# Fitting a minibinder to a DNA-binding response regulator

How can one small protein cover a greasy surface while also satisfying charges of both signs? That is the problem at this site on a DNA-binding response regulator, where leucine, valine, phenylalanine and proline share the surface with a cluster of acidic side chains and several lysines. Burying nonpolar groups is generally favorable, but taking a charge away from water is costly unless it finds a partner.

Target sequence: MALRILAVDDEADVLHLLETKLGKAGYEVSTARNGEEGVEKALAERPDIMVVDVMMPKKDGYEVVAEVKGMLGDDAPVIILLTAKGQEQDVIRGLSGGADDYIVKPFSPRELLERIRVALIRRGRISLPRDNAEACGGPDGE

Starting binder sequence: PNLTPEELDREYDVTVDAFFLALLFLKELRYRFPGSRRVRRLVRRAKRRLMREFNRFMREYARKKRQ

The binder has 67 residues and meets the target with two helices. All structures and binding outcomes here come from computation, not measurement. Each step mutates the parent, meaning the best design so far, and is compared with it.

## Step 1: L23Y

Does L23Y reduce the binder's affinity for the target?

Prediction: No, it leaves the modelled affinity about as it is. In the binder's first helix, L23 rests against target D13, V14 and L17. Tyrosine keeps those neighbors and adds hydrogen bonds to target E11 and D13, while binder F25 loses touch with target P106. The new bonds may only repay the cost of displacing water. The parent keeps leucine.

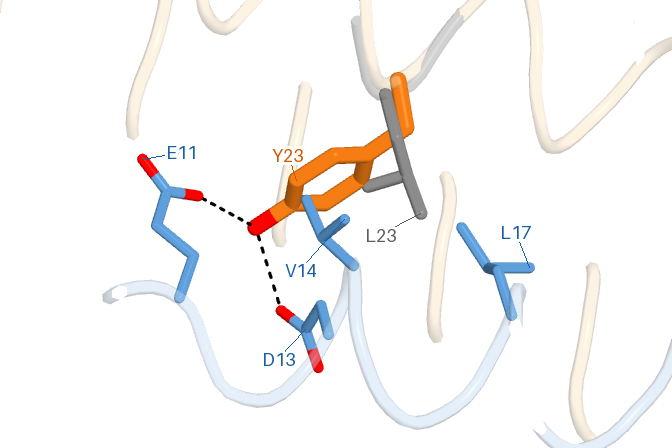
L23Y, with the old side chain in gray, the new one in orange, and target E11, D13, V14 and L17 in blue. Only one of the repeated predictions is pictured each time, with dashes for its possible hydrogen bonds; the text follows the consensus of the predictions, so the two can differ.

## Step 2: D13E and M58T

May I ask whether D13E with M58T is bad news for binding?

Prediction: Yes, it is bad news for computed binding. On the first helix, binder residue 13 forms a salt bridge with target K21 as either aspartate or glutamate. On the second, M58 grazes target T20, whereas threonine makes no lasting contact. These small differences do not reveal which mutation is responsible, and neither is kept.

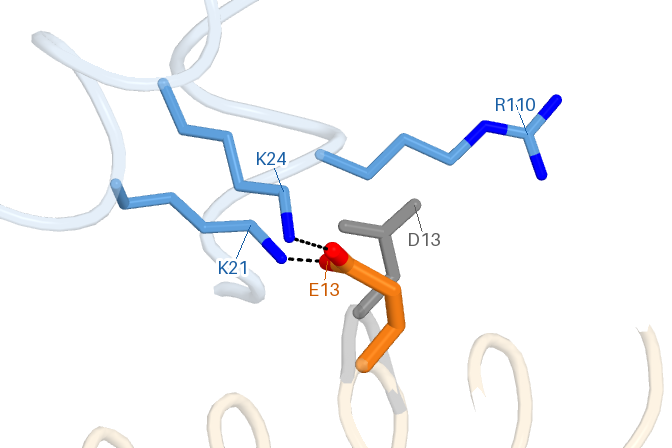
D13E with target K21, K24 and R110.

## Step 3: D9E

If D9E goes into the binder, is the complex more or less stable?

Prediction: More stable, in the model. Binder D9, on the first helix, hardly reaches target K24. Glutamate carries the same charge on a side chain one carbon longer and forms a salt bridge with that lysine. The extra reach probably explains the gain, which comes even though binder F25 parts from target P106. The D9E design becomes the parent.

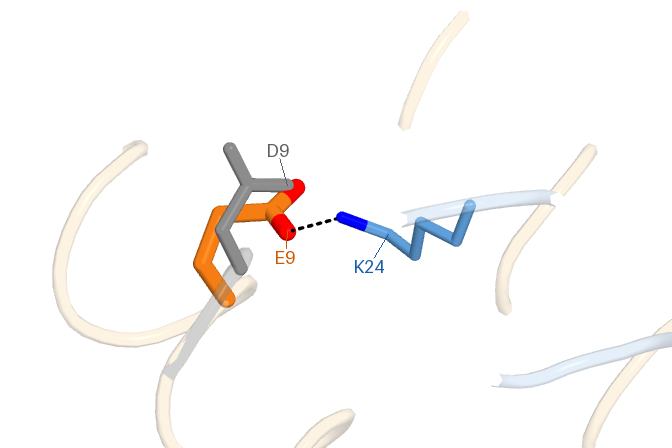
D9E with target K24.

## Step 4: M51Y and F54A

After M51Y and F54A, does the binder bind more or less avidly?

Prediction: Far less avidly, the model suggests. In the parent's second helix, M51 and F54 both lie against target H16 and L17, and M51 also meets target D13. The mutant cannot be placed reliably on the target, so its contacts are unknown. Tyrosine may crowd the interface, or alanine may leave a hollow. Both are discarded.

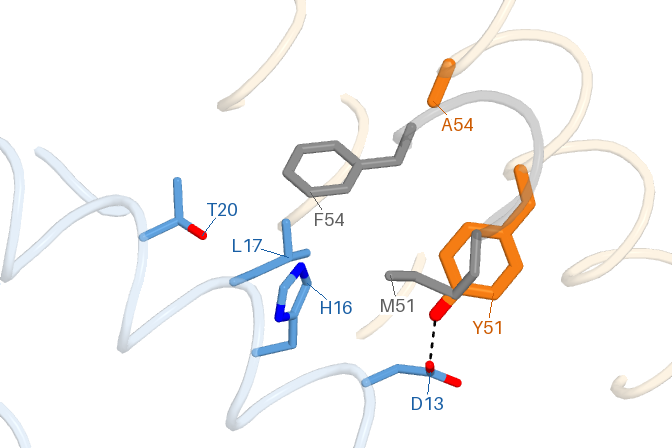
M51Y and F54A with target D13, H16, L17 and T20.

## Step 5: K27R and K47E

Do K27R and K47E together reduce affinity?

Prediction: Yes, predicted affinity falls sharply. At binder position 27, on the first helix, arginine preserves lysine's salt bridges to target D9, D10 and D53. On the second helix, K47E replaces a salt bridge to target E11 with two negative charges side by side. That repulsion is the likelier cause, although the mutations are not tested separately. A new hydrogen bond from binder N55 to target H16 does not rescue the pair, and the parent stands.

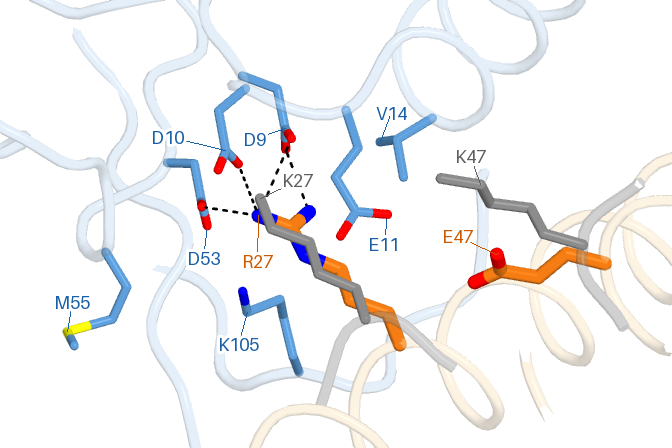
K27R and K47E with target D9, D10, E11, V14, D53, M55 and K105.

## Step 6: E28A

Is E28A, if you don't mind the question, bad news for binding?

Prediction: No, it is neither good nor bad for modelled binding. E28, on the binder's first helix, only brushes target A84, and alanine has no regular partner. There seems to be little to lose here. The parent is unchanged.

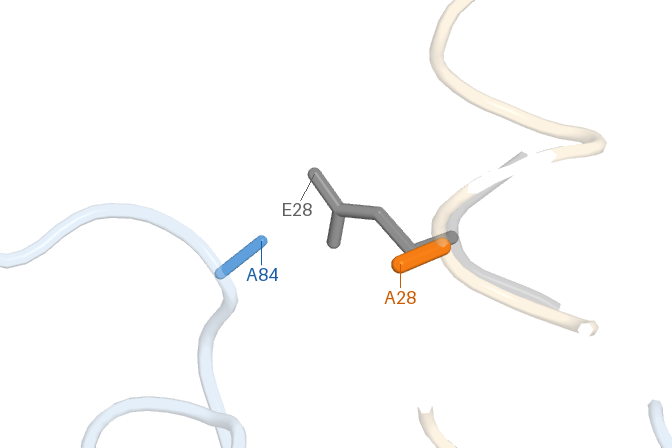
E28A with target A84.

## Step 7: E9Q

With E9Q in the binder, is the complex more or less stable?

Prediction: Much less stable, as computed. Glutamine is about as long as glutamate but neutral, and the salt bridge to target K24 dwindles to a glancing contact. That lysine also loses its packing with binder Y61 and now lies near the positive binder K65, while binder L24 picks up target V14. Position 9 appears to need charge as well as reach, and E9 stays.

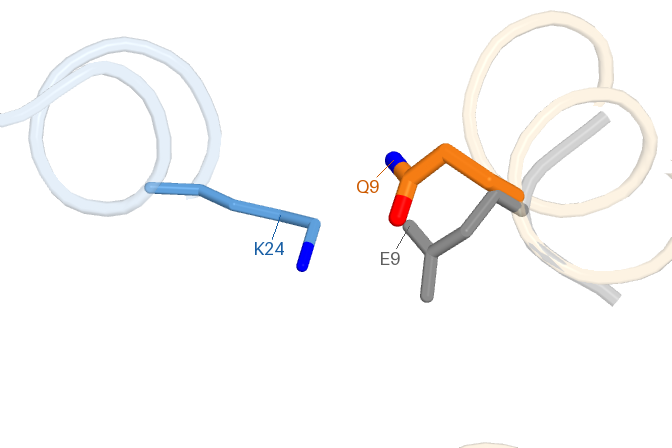
E9Q with target K24.

## Step 8: F20M

After F20M, does the binder hold the target more or less avidly?

Prediction: Less avidly, it seems from the model. F20 projects from the binder's first helix onto target L17, L18, F107 and P109. Methionine keeps these contacts except for F107, and binder L24 gains target V14. A slender, flexible chain may fill this nonpolar patch less well than a stiffer one, though the contacts alone do not settle the cause. The parent keeps F20.

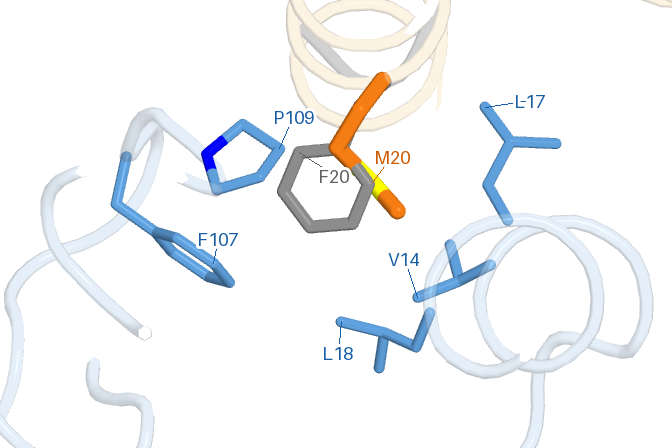
F20M with target V14, L17, L18, F107 and P109.

## Step 9: L24M and F54G

Does combining L24M with F54G reduce affinity?

Prediction: Yes, it greatly reduces the expected affinity. On the binder's first helix, L24 touches target F107, and methionine extends this to K105 and P106. Binder D13 also gains a salt bridge to target K24, and binder F25 meets target P106. Glycine, however, removes the ring that covers target H16 and L17, and it tends to loosen helices. F54G is the natural suspect, as step 4 also removes that ring, but neither step isolates its loss. The parent stands.

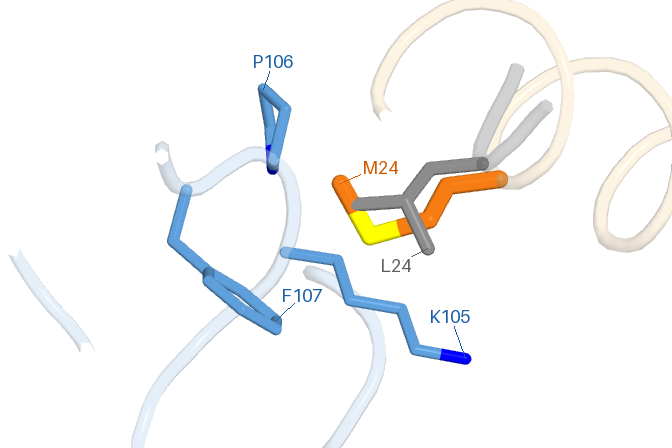
L24M with target K105, P106 and F107.

## Step 10: Y12W

Might I ask whether Y12W is bad news for binding?

Prediction: No, it is good news for predicted binding. Y12, on the binder's first helix, leans on target K24. The larger tryptophan spreads across target T20, K21 and K24, although binder Y61 stops packing against K24. Lysine has a long hydrocarbon stem beneath its charge, and a broad aromatic face plausibly covers such stems well. Y12W joins D9E in the new parent.

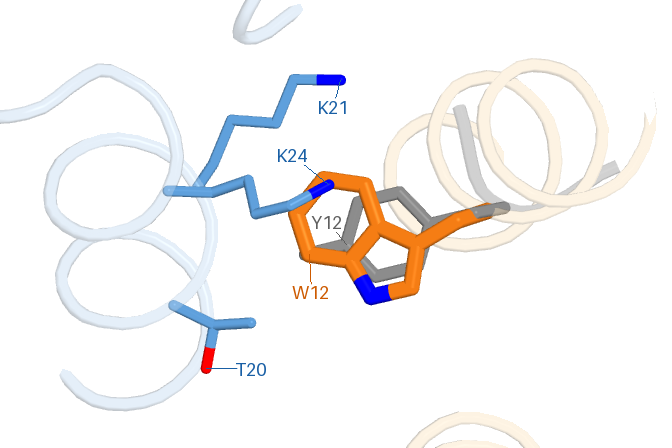
Y12W with target T20, K21 and K24.

## Step 11: F20Y

If F20Y is introduced, is the complex more or less stable?

Prediction: About equally stable in the model. In this parent, binder F20 contacts target V14, L17, L18, F107 and P109. Tyrosine retains all but V14, so the ring appears to do much the same job, with no evident benefit from the hydroxyl. The mutation is not carried forward.

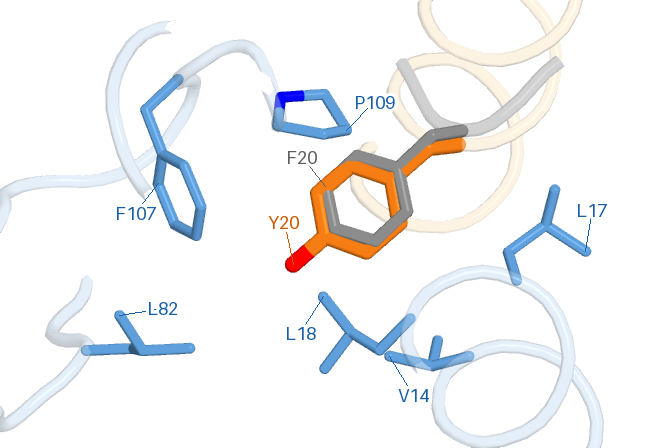
F20Y with target V14, L17, L18, L82, F107 and P109.

## Step 12: S36N

After S36N, does the binder bind more or less avidly?

Prediction: Apparently neither, as computed binding looks unchanged. Position 36 lies in a binder loop, where neither serine nor asparagine keeps in touch with the target. Exchanging small polar residues away from the interface presumably matters little. The parent retains serine.

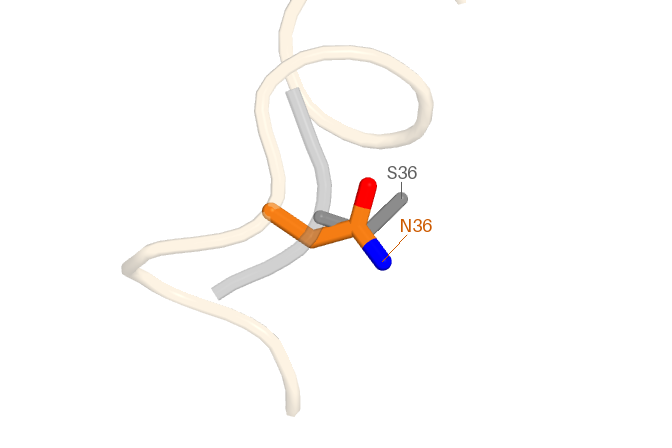
S36N, with no target residue near enough to be drawn.

## Step 13: E28M

Does E28M lower the binder's affinity?

Prediction: No, predicted affinity stays about the same. Binder E28 has no persistent target contact in this parent, and methionine merely skims target K105. Together with E28A, this suggests a peripheral position that tolerates quite different side chains. E28 remains.

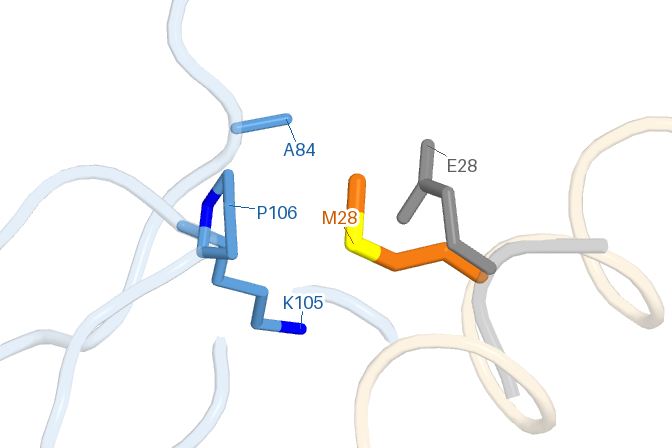
E28M with target A84, K105 and P106.

## Step 14: E9R

Would you say that E9R is bad news for binding?

Prediction: Yes, modelled binding is weaker. Arginine gives up the salt bridge to target K24 and finds no other steady partner. As with E9Q, binder K65 ends up near the like charge of that lysine. This again points to the value of an acid at position 9, and the parent keeps it.

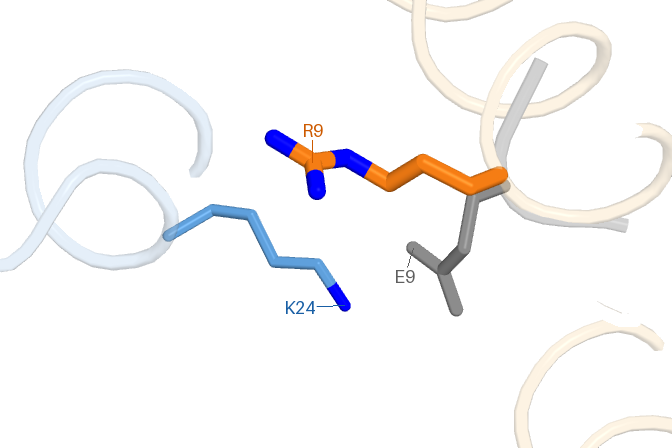
E9R with target K24.

## Step 15: F20I

If F20I goes into the binder, is the complex more or less stable?

Prediction: About equally stable, by computation. Isoleucine keeps target L17 and P109, loses V14, L18 and F107, and gains K21. Neither an aromatic ring nor contact with target F107 therefore seems essential at this position. Isoleucine's stiffer, branched shape may be what separates it from methionine, though the two are tested in different parents. F20 stays.

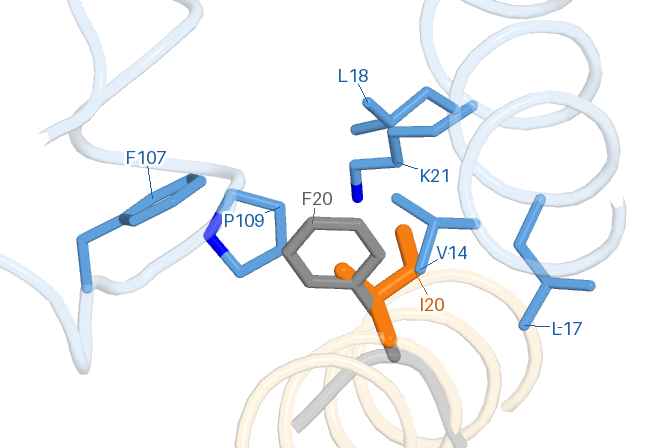
F20I with target V14, L17, L18, K21, F107 and P109.

## Step 16: W12K

After W12K, is the target bound more or less avidly?

Prediction: Far less avidly, according to the model. Tryptophan's cover over target T20, K21 and K24 gives way to a positive charge beside both lysines. Binder Y61 loses its hydrogen bond to target K24, binder K65 comes near that same lysine, and binder M51 leaves target L17. Lost packing and added repulsion probably compound each other. The parent keeps W12.

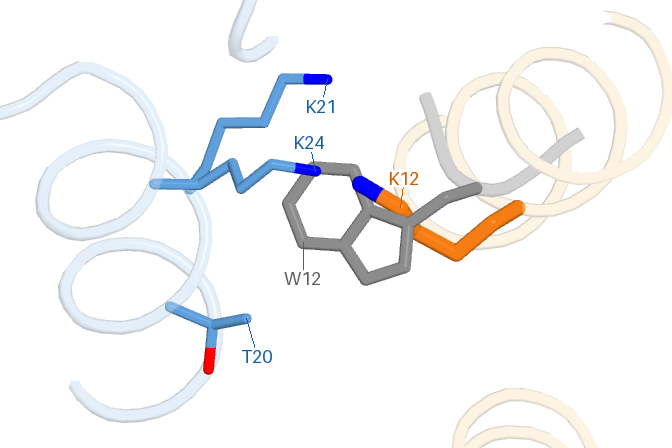
W12K with target T20, K21 and K24.

## Step 17: L21I

Does L21I reduce affinity for the target?

Prediction: No, expected affinity is essentially as before. On the binder's first helix, L21 lies against target F107, whereas isoleucine touches the neighboring S108. This looks like an even trade between nonpolar side chains of equal size. The parent is unchanged.

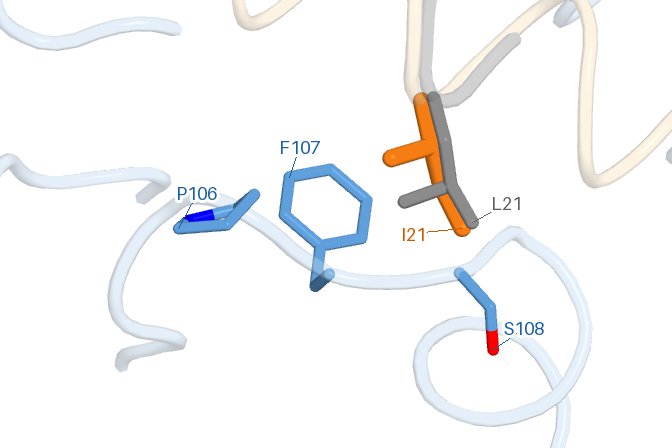
L21I with target P106, F107 and S108.

## Step 18: L24Y

May I ask if L24Y is bad news for binding?

Prediction: Yes, predicted binding suffers. Tyrosine keeps leucine's contacts with target V14 and F107 and adds K105, while binder L21 gains target P106. Nearby, binder K27 stops packing against target E11 and forms a hydrogen bond to the backbone of target M55. The contacts give no clear reason for the decline, though a bulky ring with a polar tip may fit awkwardly here. L24 stays.

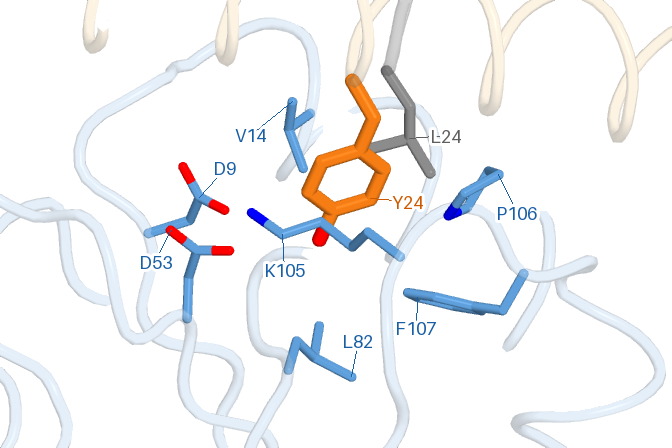
L24Y with target D9, V14, D53, L82, K105, P106 and F107.

## Step 19: L23I and Y31Q

If L23I and Y31Q go in together, is the complex more or less stable?

Prediction: More stable, as modelled. Both positions lie on the binder's first helix. Isoleucine keeps target D13 and V14 but lets go of L17. Glutamine loses tyrosine's hydrogen bond to target D10 and only grazes target M55, where the ring packs in the parent. Meanwhile, binder L24 and E28 both settle against target K105. The helix may seat better, but the mutated residues' own contacts do not explain the gain, and neither mutation can take the credit alone. Both are carried forward.

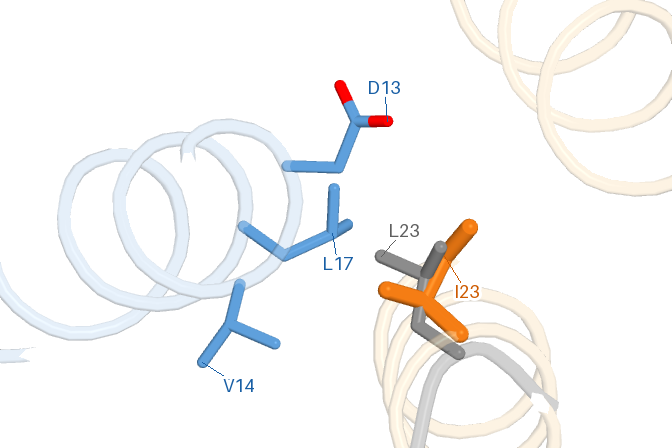
L23I with target D13, V14 and L17.

## The resulting design: D9E, Y12W, L23I and Y31Q

The best design overall carries these four mutations and is predicted to bind far better than the starting one.

Final sequence: PNLTPEELEREWDVTVDAFFLAILFLKELRQRFPGSRRVRRLVRRAKRRLMREFNRFMREYARKKRQ

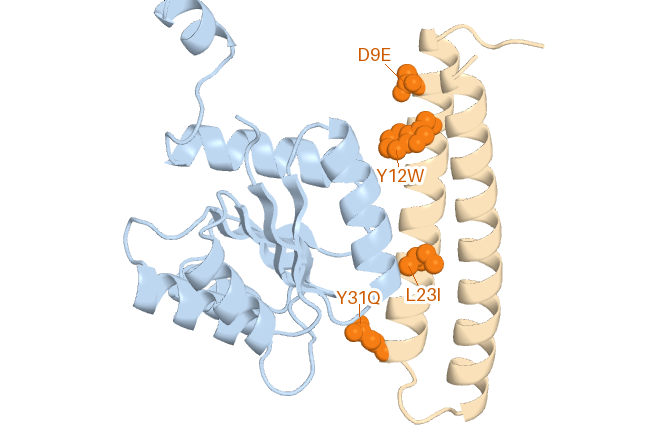
The whole final complex, with the target in pale blue, the binder in pale orange, and the side chains that differ from the start as orange spheres.

## What this target wants from a binder

Around target K21 and K24, the predictions favor negative charge combined with broad aromatic cover. Glutamate suits binder position 9, apparently for both its reach and its charge, and tryptophan suits position 12. Binder D13 and D17 add salt bridges to target K21. A shorter or neutral side chain at position 9, or a positive one at 9 or 12, is best avoided.

Over the nonpolar patch around target V14, L17 and F107, the predictions favor well-fitted hydrophobic side chains. Binder position 20 accepts phenylalanine, tyrosine or isoleucine but fares worse with methionine, and position 24 prefers leucine to tyrosine. Binder I23 is favored together with Q31, the only way it is tested. Binder M51 and F54 cover target H16 and L17 and are worth preserving, since both double mutants lacking F54 do far worse.

At the acidic cluster, the favored designs keep positive partners: binder K27 for target D9, D10 and D53, and binder K47 for target E11. An acid at position 47 looks risky, although that evidence also comes from a double mutant. The substitutions tried at binder positions 21, 28 and 36 change little. Across the site, the predictions favor matching charge and shape over simply adding contacts.